# Reshaping a minibinder against YabP

The target is the sporulation protein YabP from a Clostridia bacterium.

Target sequence: MEGIRQHQINLNNRAEFAATGVSHVDNYDDKLVTVETEMGTLIIKGEGLNINNLNLNEGTLEISGRIDQLTYSESQGKKARGMLQKIFK

Starting minibinder: SEEEIRRIARSEELRRRFVERLRRVKGEGARRMANFVADQLPKADLDQRIAILRIGANFLRRLQ

In silico complex, binder last:
Amino acid sequence: MEGIRQHQINLNNRAEFAATGVSHVDNYDDKLVTVETEMGTLIIKGEGLNINNLNLNEGTLEISGRIDQLTYSESQGKKARGMLQKIFK
Amino acid sequence: SEEEIRRIARSEELRRRFVERLRRVKGEGARRMANFVADQLPKADLDQRIAILRIGANFLRRLQ
């Protein structure tokens, strides 16, 4: 039961999503939000997604919209994924 | 680039121009992004501003 920082999520009615332990957001549009968390990369798919609040100092994220899928993936690709989806200008 | 993002983050005028650039893009996705950036930037310290601008710039890149 070792954890450096708590990562918690709350999903209400598949419409209001909140998370802690968020370190940054890699990608955001109305159908996809990709975030890095203390427990890996969290991929959020849906429709009409809005990031209503992002506070990286507190590690918190709030999203509204229709949530269709929540998927965690391994974080070892963080730098590589960042390079692929990073601002390339 | 990260350097360009940091420059924008440090300048209120460049942040305003960045929001205006987002608002000129057509589409519901761009509207949501512009509102997100415009709402969050005034609440943000430097590190937060860099993070917010990176999200917006990545969005603009995907439109091209």

All the structures and binding changes described here come from a computational model, and none was observed in an experiment.

## Helices 3 and 4 against the target's strands

Round 1 tries Gln48Ile + Arg61Tyr, and the pair is predicted to destabilize the complex severely. The model can no longer place the binder reliably. In helix 4, the binder's Gln48 had hydrogen-bonded to the backbone of target Leu54 and Leu56, while Arg61 had no lasting contact. Isoleucine's side chain cannot form such bonds, making it the likelier culprit, though the two changes are not separated.

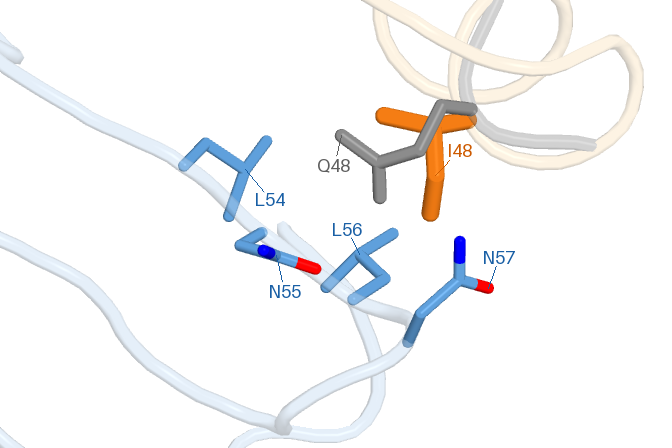
Gln48Ile, overlaid on the parent's pose near target Leu54, Asn55, Leu56 and Asn57, with the old side chain gray, the new one orange and the target's residues blue. In every panel, a dashed line is a polar contact in that particular model; the description keeps to bonds found in a majority of the models.

With Ala34Thr + Asn35Arg in round 2, the modelled interface improves. Neither of these helix 3 positions had a regular partner on the target. Thr34 still has none, and Arg35 only grazes target Asn50. Nearby, the binder's Arg32 gains a hydrogen bond to the backbone of target Gly48, so the benefit may be indirect. This variant becomes the parent sequence, the design on which the next replacements are made.

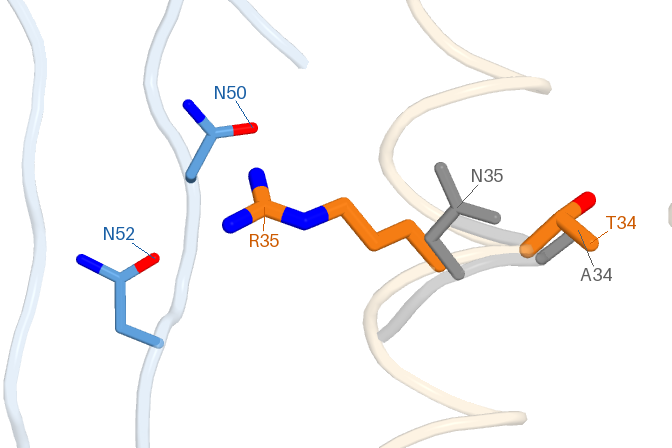
Asn35Arg and Ala34Thr, shown with target Asn50 and Asn52.

Round 3, Arg35Asn + Phe36Asn, gives a far lower predicted affinity. The binder's Phe36 had rested against target Tyr28, Ile51 and Leu54, and the variant has no dependable bound position. Undoing Arg35 may cost something, but the starting design docked with asparagine there. Suspicion therefore falls on position 36, where a small polar amide is a poor substitute for a ring on a hydrophobic patch.

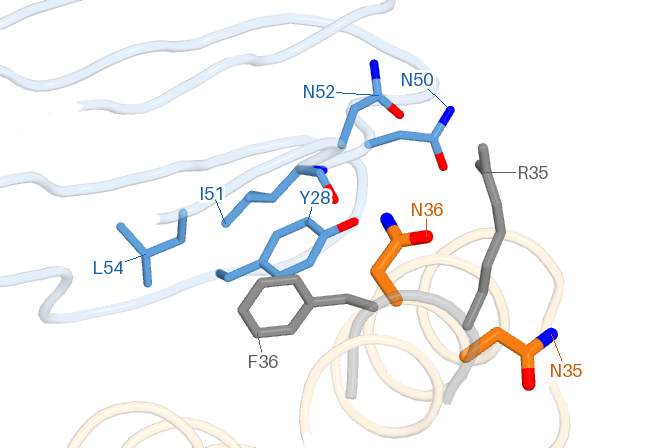
Phe36Asn and Arg35Asn, overlaid on the parent's pose beside target Tyr28, Asn50, Ile51, Asn52 and Leu54.

Phe36Lys + Arg62Gln, in round 4, is expected to be a much weaker binder. Again the docking is uncertain. Lysine would bring a charge to the greasy surface that the binder's Phe36 covered. The other replacement removes Arg62, which hydrogen-bonded to target Asn27 and the backbone of Tyr28, so both could contribute.

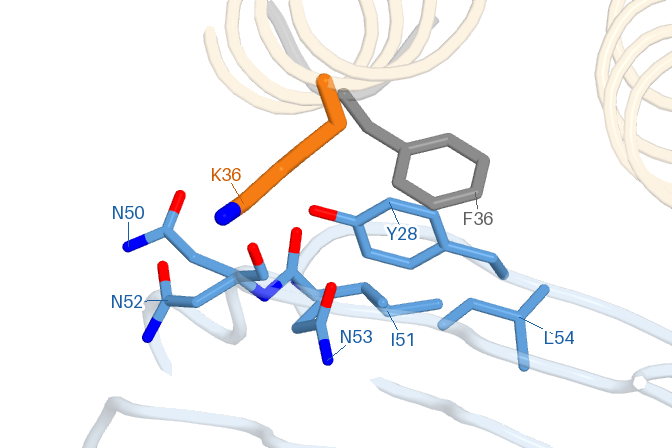
Phe36Lys, overlaid on the parent's pose with target Tyr28 and Asn50 through Leu54.

In round 5, Met33Val + Phe36Val makes the modelled interface deteriorate sharply, leaving no trustworthy arrangement of the two chains. Both original binder residues had leaned on target Tyr28. Valine keeps them hydrophobic, but it is short and its branched shape is less suited to a helix. Greasiness without reach does not seem to be enough.

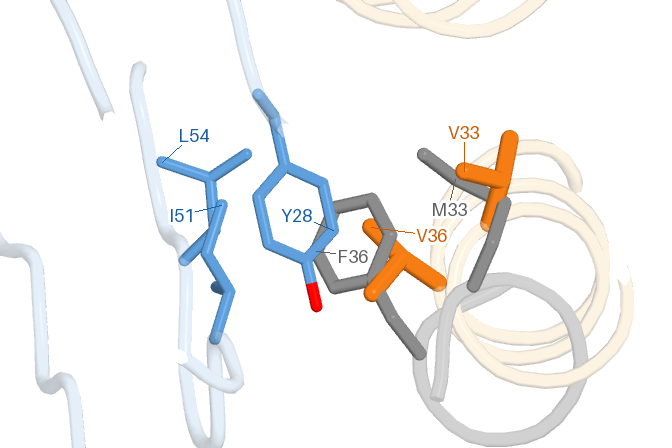
Phe36Val and Met33Val, shown with target Tyr28, Ile51 and Leu54.

## The target's backbone and the Asn52 to Asn57 stretch

Round 6 brings Gln40Asn + Gln48Thr, and predicted affinity is higher. The binder's Asn40 keeps the hydrogen bond to the backbone of target Leu54 but gives up the one to Asn52. Thr48 still bonds to the backbone of target Leu56 and now nestles against Leu54 instead of bonding to it, a good use of a side chain with both a hydroxyl and a methyl group.

Elsewhere, binder Lys43 gains a hydrogen bond to target Asn53, while binder Asp45 and Arg62 lose theirs to Asn57 and the Tyr28 backbone. The gain cannot be pinned on any one of these shifts. Both replacements enter the parent sequence.

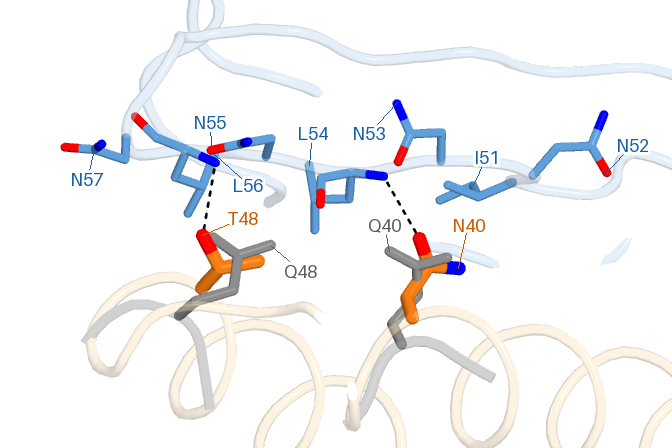
Gln48Thr and Gln40Asn, shown along target Ile51 through Asn57.

Phe36Tyr + Arg62Met follows in round 7 and is predicted to destabilize the complex greatly. No convincing bound structure emerges. The binder's Arg62 was by now only skimming target Asn27, Tyr28 and Asp29, whereas Phe36 lay against Tyr28 and Ile51. Tyrosine retains the ring, but its added hydroxyl may be hard to accommodate there.

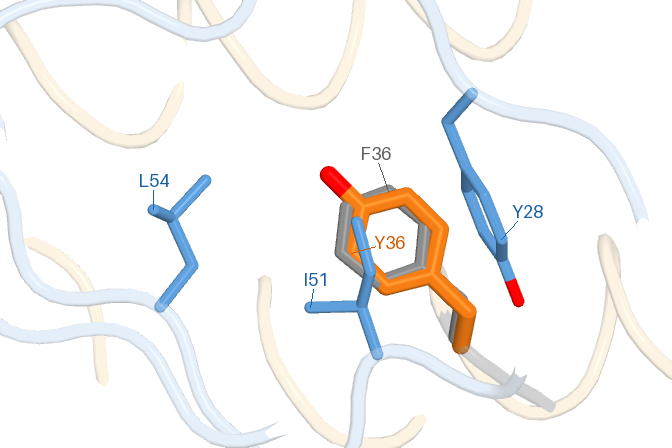
Phe36Tyr, overlaid on the parent's pose near target Tyr28, Ile51 and Leu54.

For Lys43Ala + Asp45Glu in round 8, predicted affinity is lower. In the binder's loop, the longer Glu45 lies against target Asn57 and hydrogen-bonds to its backbone, where Asp45 made only glancing contact. Ala43, however, cannot supply lysine's hydrogen bond to target Asn53. That loss plausibly outweighs the closer loop contact, and the parent sequence stays as it was.

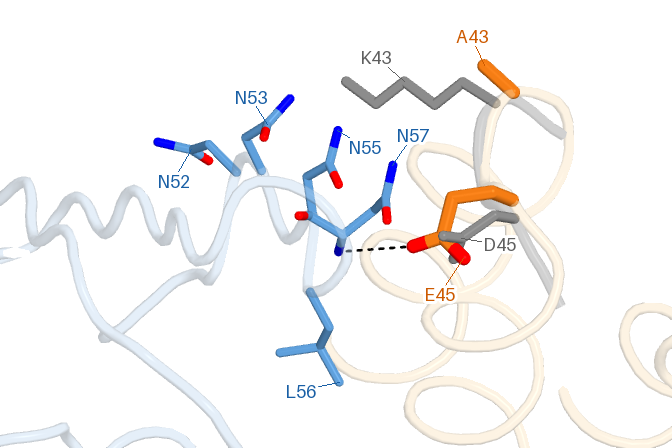
Asp45Glu and Lys43Ala, shown with target Asn52, Asn53, Asn55, Leu56 and Asn57.

Round 9 tests Asn40Gln + Asn58Asp, which is expected to be a stronger binder. Restoring the binder's Gln40 adds a methylene of reach: it hydrogen-bonds to the backbone of target Asn52 as well as Leu54, and rests against Asn53. Binder position 58 has no persistent contact before or after. Glutamine offers the more visible explanation, although it is not tested alone, and both changes are carried forward.

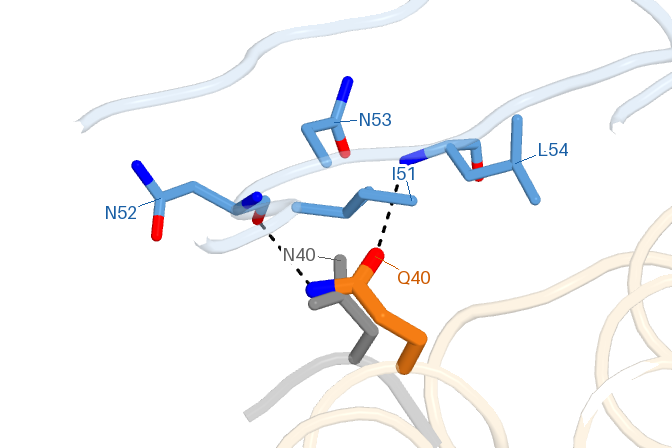
Asn40Gln, shown with target Ile51, Asn52, Asn53 and Leu54.

The modelled interface deteriorates markedly with Gln40Met + Thr48Asn in round 10. The binder's Met40 lies along target Asn52 and Asn53 but has no amide to bond with the backbone. Asn48 keeps the bond to the Leu56 backbone and engages target Asn55, while giving up threonine's contact with Leu54. Binder Arg62 also regains its bond to the Tyr28 backbone. These additions apparently cannot make up for the lost hold around target Asn52 and Leu54.

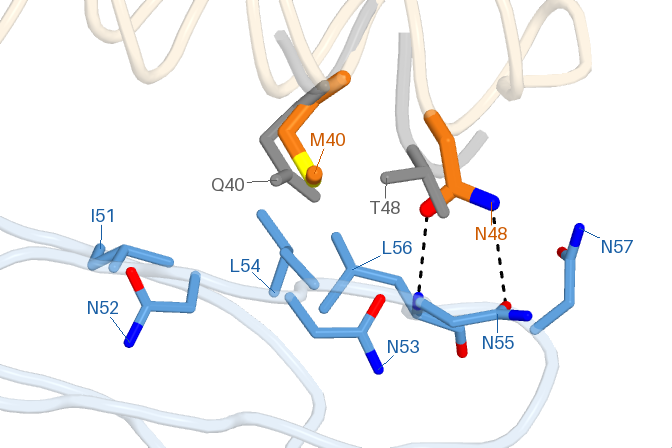
Thr48Asn and Gln40Met, shown along target Ile51 through Asn57.

Round 11, Asp39Asn + Asp47Lys, is predicted to stabilize the complex. The binder's Asp47 had only brushed target Leu56, whereas Lys47 settles against it, probably using the hydrocarbon stem of its side chain. Binder position 39 stays without a regular partner. Removing two negative charges might also help near a target surface with acidic residues, though the contacts do not establish that. This is the new parent sequence.

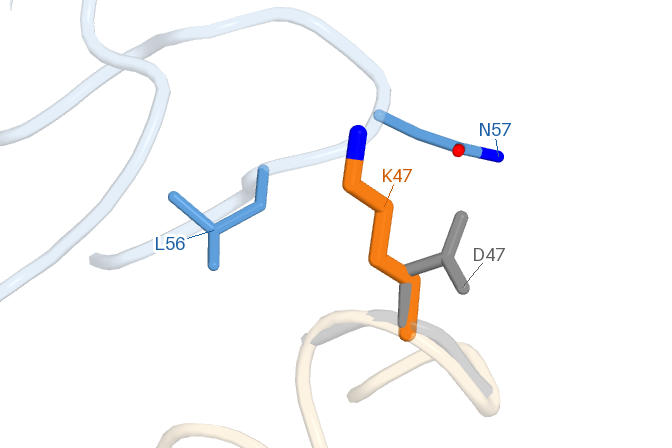
Asp47Lys, shown with target Leu56 and Asn57.

## The hydrophobic patch at Tyr28 and the contacts around it

Thr48Arg + Ile55Val, in round 12, is expected to be a far weaker binder, and the model finds no secure placement for it. Arginine may be too large for the spot where the binder's Thr48 met target Leu54 and the Leu56 backbone. Valine, meanwhile, trims a carbon from binder Ile55, which sat against target Val25 and Tyr28. Either could be responsible.

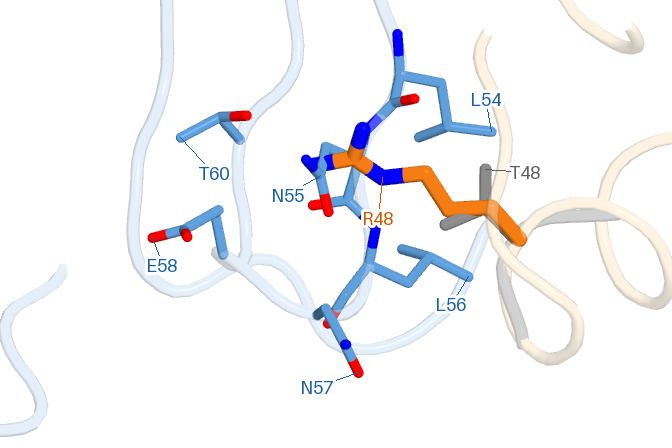
Thr48Arg, overlaid on the parent's pose with target Leu54 through Glu58 and Thr60.

In round 13, Lys43Leu + Arg62Glu lowers predicted affinity. Neither new binder residue keeps hold of the target: the hydrogen bond from position 43 to target Asn53 disappears, as does the faint contact of position 62 with Asn27 and Tyr28. Binder Asp45 also stops lying against target Asn57. The result echoes round 8, though the charge reversal at 62 could matter too.

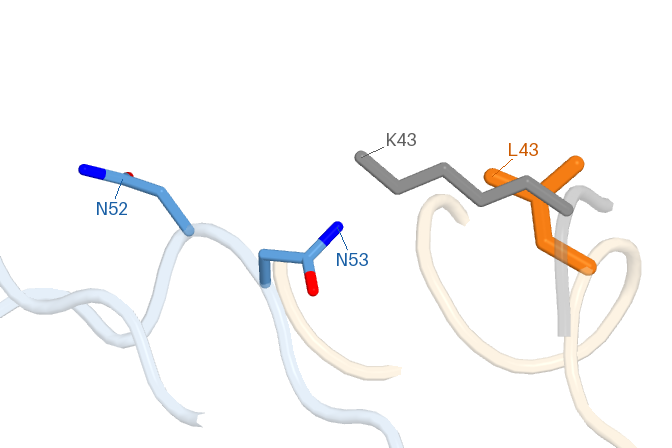
Lys43Leu, shown with target Asn52 and Asn53.

Round 14 combines Asp45Met + Ile55Ala, and the modelled interface deteriorates badly, with no reliable docking. In the parent sequence, binder Asp45 both touches and hydrogen-bonds to target Asn57, a polar role that methionine is ill equipped to fill. Alanine removes most of the side chain that covered target Val25 and Tyr28, so two separate parts of the interface probably suffer at once.

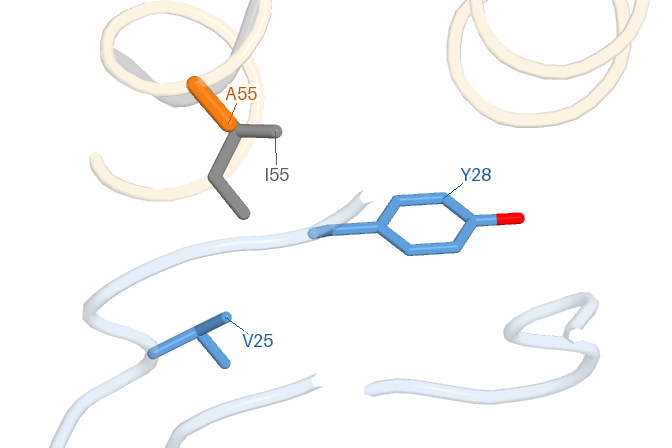
Ile55Ala, overlaid on the parent's pose near target Val25 and Tyr28.

Predicted affinity is much lower for Arg32Ser + Lys43Asn in round 15. The binder's Arg32 had stretched across target Tyr28, Asp30 and Gly48 and hydrogen-bonded to Asn50. Serine only just reaches Tyr28 and Asn50, and Asn43, though polar, loses the bond to target Asn53. The binder's Glu28 also ends up close to target Asp30, which suggests repulsion between like charges where arginine had offered a complementary one.

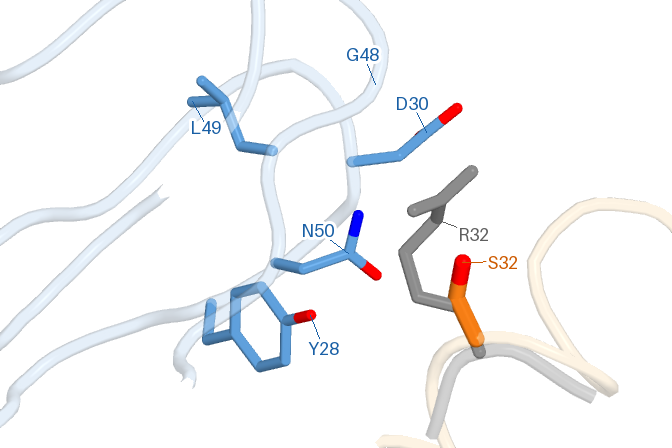
Arg32Ser, shown with target Tyr28, Asp30, Gly48, Leu49 and Asn50.

Round 16, Phe36Leu + Ile55Met, is predicted to destabilize the complex substantially. The binder's Leu36 still touches target Tyr28 and Ile51, while Met55 keeps Val25 but loses Tyr28. For such conservative replacements the cost is striking. A likely reading is that this patch needs particular shapes, with a flat ring and a branched isoleucine fitting better than other side chains of similar greasiness.

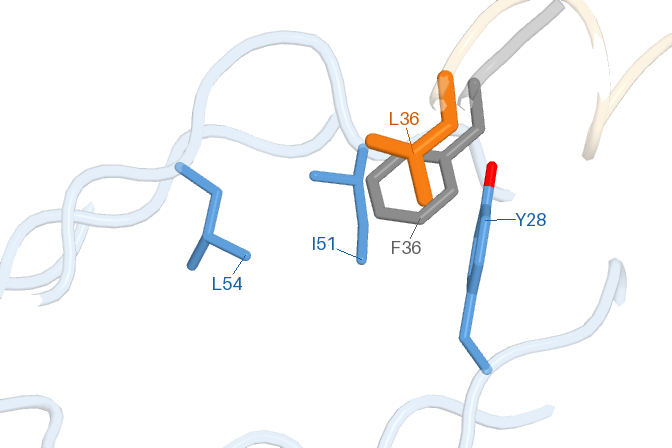
Phe36Leu, shown with target Tyr28, Ile51 and Leu54.

Phe36Tyr + Gln40Asn, in round 17, is expected to be a much weaker binder. This time the binder's Tyr36 is seen against target Tyr28 and Ile51, and binder Ile55 adds a contact with Asn27. Asn40 bonds to the backbone of target Ile51 in place of Asn52 and Leu54. Since asparagine was tolerated here in round 6, tyrosine or the combination may be at fault, but the retained ring contacts do not reveal why.

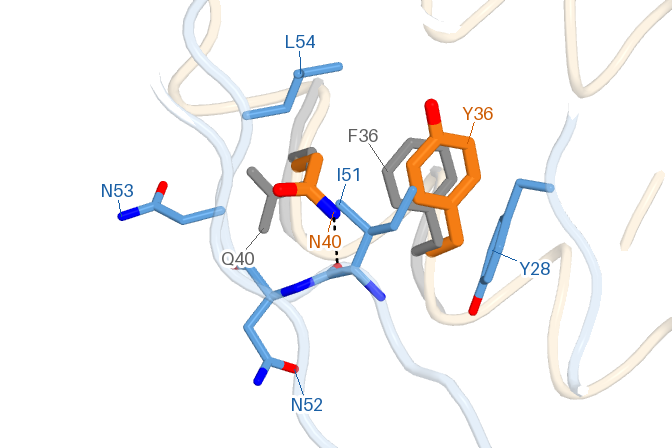
Gln40Asn and Phe36Tyr, shown with target Tyr28 and Ile51 through Leu54.

With Lys43Tyr + Lys47Met in round 18, the modelled interface deteriorates. The binder's Met47 lies against target Leu56 much as lysine did. Tyr43 finds no lasting partner, so the hydrogen bond to target Asn53 goes, and binder Asp45 loses its close fit against Asn57. Position 43 is again a plausible cause, although the pair also removes two positive charges.

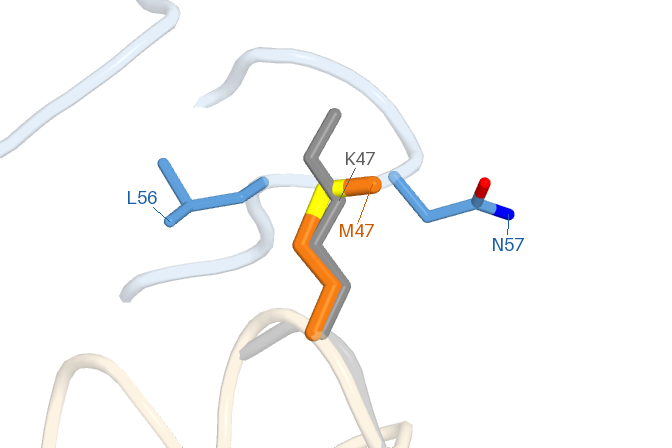
Lys47Met, shown with target Leu56 and Asn57.

## The interface as a whole

The best design is the parent sequence from round 11. It carries Ala34Thr + Asn35Arg + Asp39Asn + Asp47Lys + Gln48Thr + Asn58Asp, with position 40 back at its original glutamine. Its predicted affinity is far higher than that of the starting design, and its interface is modelled with confidence.

Final sequence: SEEEIRRIARSEELRRRFVERLRRVKGEGARRMTRFVANQLPKADLKTRIAILRIGADFLRRLQ

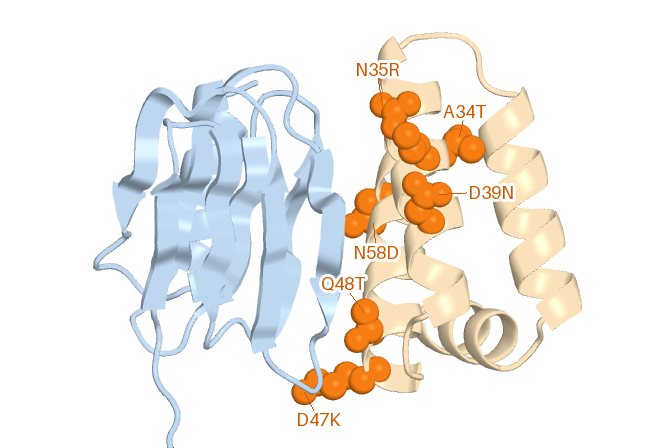
The whole final complex, with the target pale blue, the binder pale orange and the side chains that differ from the start as orange spheres.

Because replacements always came in pairs, the preferences at individual positions are inferences. The predictions favor a hydrophobic center made of binder Phe36, against target Tyr28 and Ile51, and binder Ile55, against Val25 and Tyr28. Every variant that alters either one fares much worse, even when the substitute is chemically similar.

Around that center, they favor side chains that can hydrogen-bond to the target's exposed backbone: a glutamine at binder position 40 to reach Asn52 and Leu54, and a compact threonine at 48 to bond with Leu56 while touching Leu54. At the edges, the preferred binder has a long, positive Arg32 beside target Asp30 and Asn50, Lys43 bonding to Asn53, Asp45 meeting Asn57, and a long side chain such as Lys47 lying against Leu56.

The changes to avoid, on these predictions, are shrinking, reshaping or adding polarity to the hydrophobic pair, putting nonpolar residues at 40 or 48, crowding position 48, and giving up the long basic side chains at 32 and 43.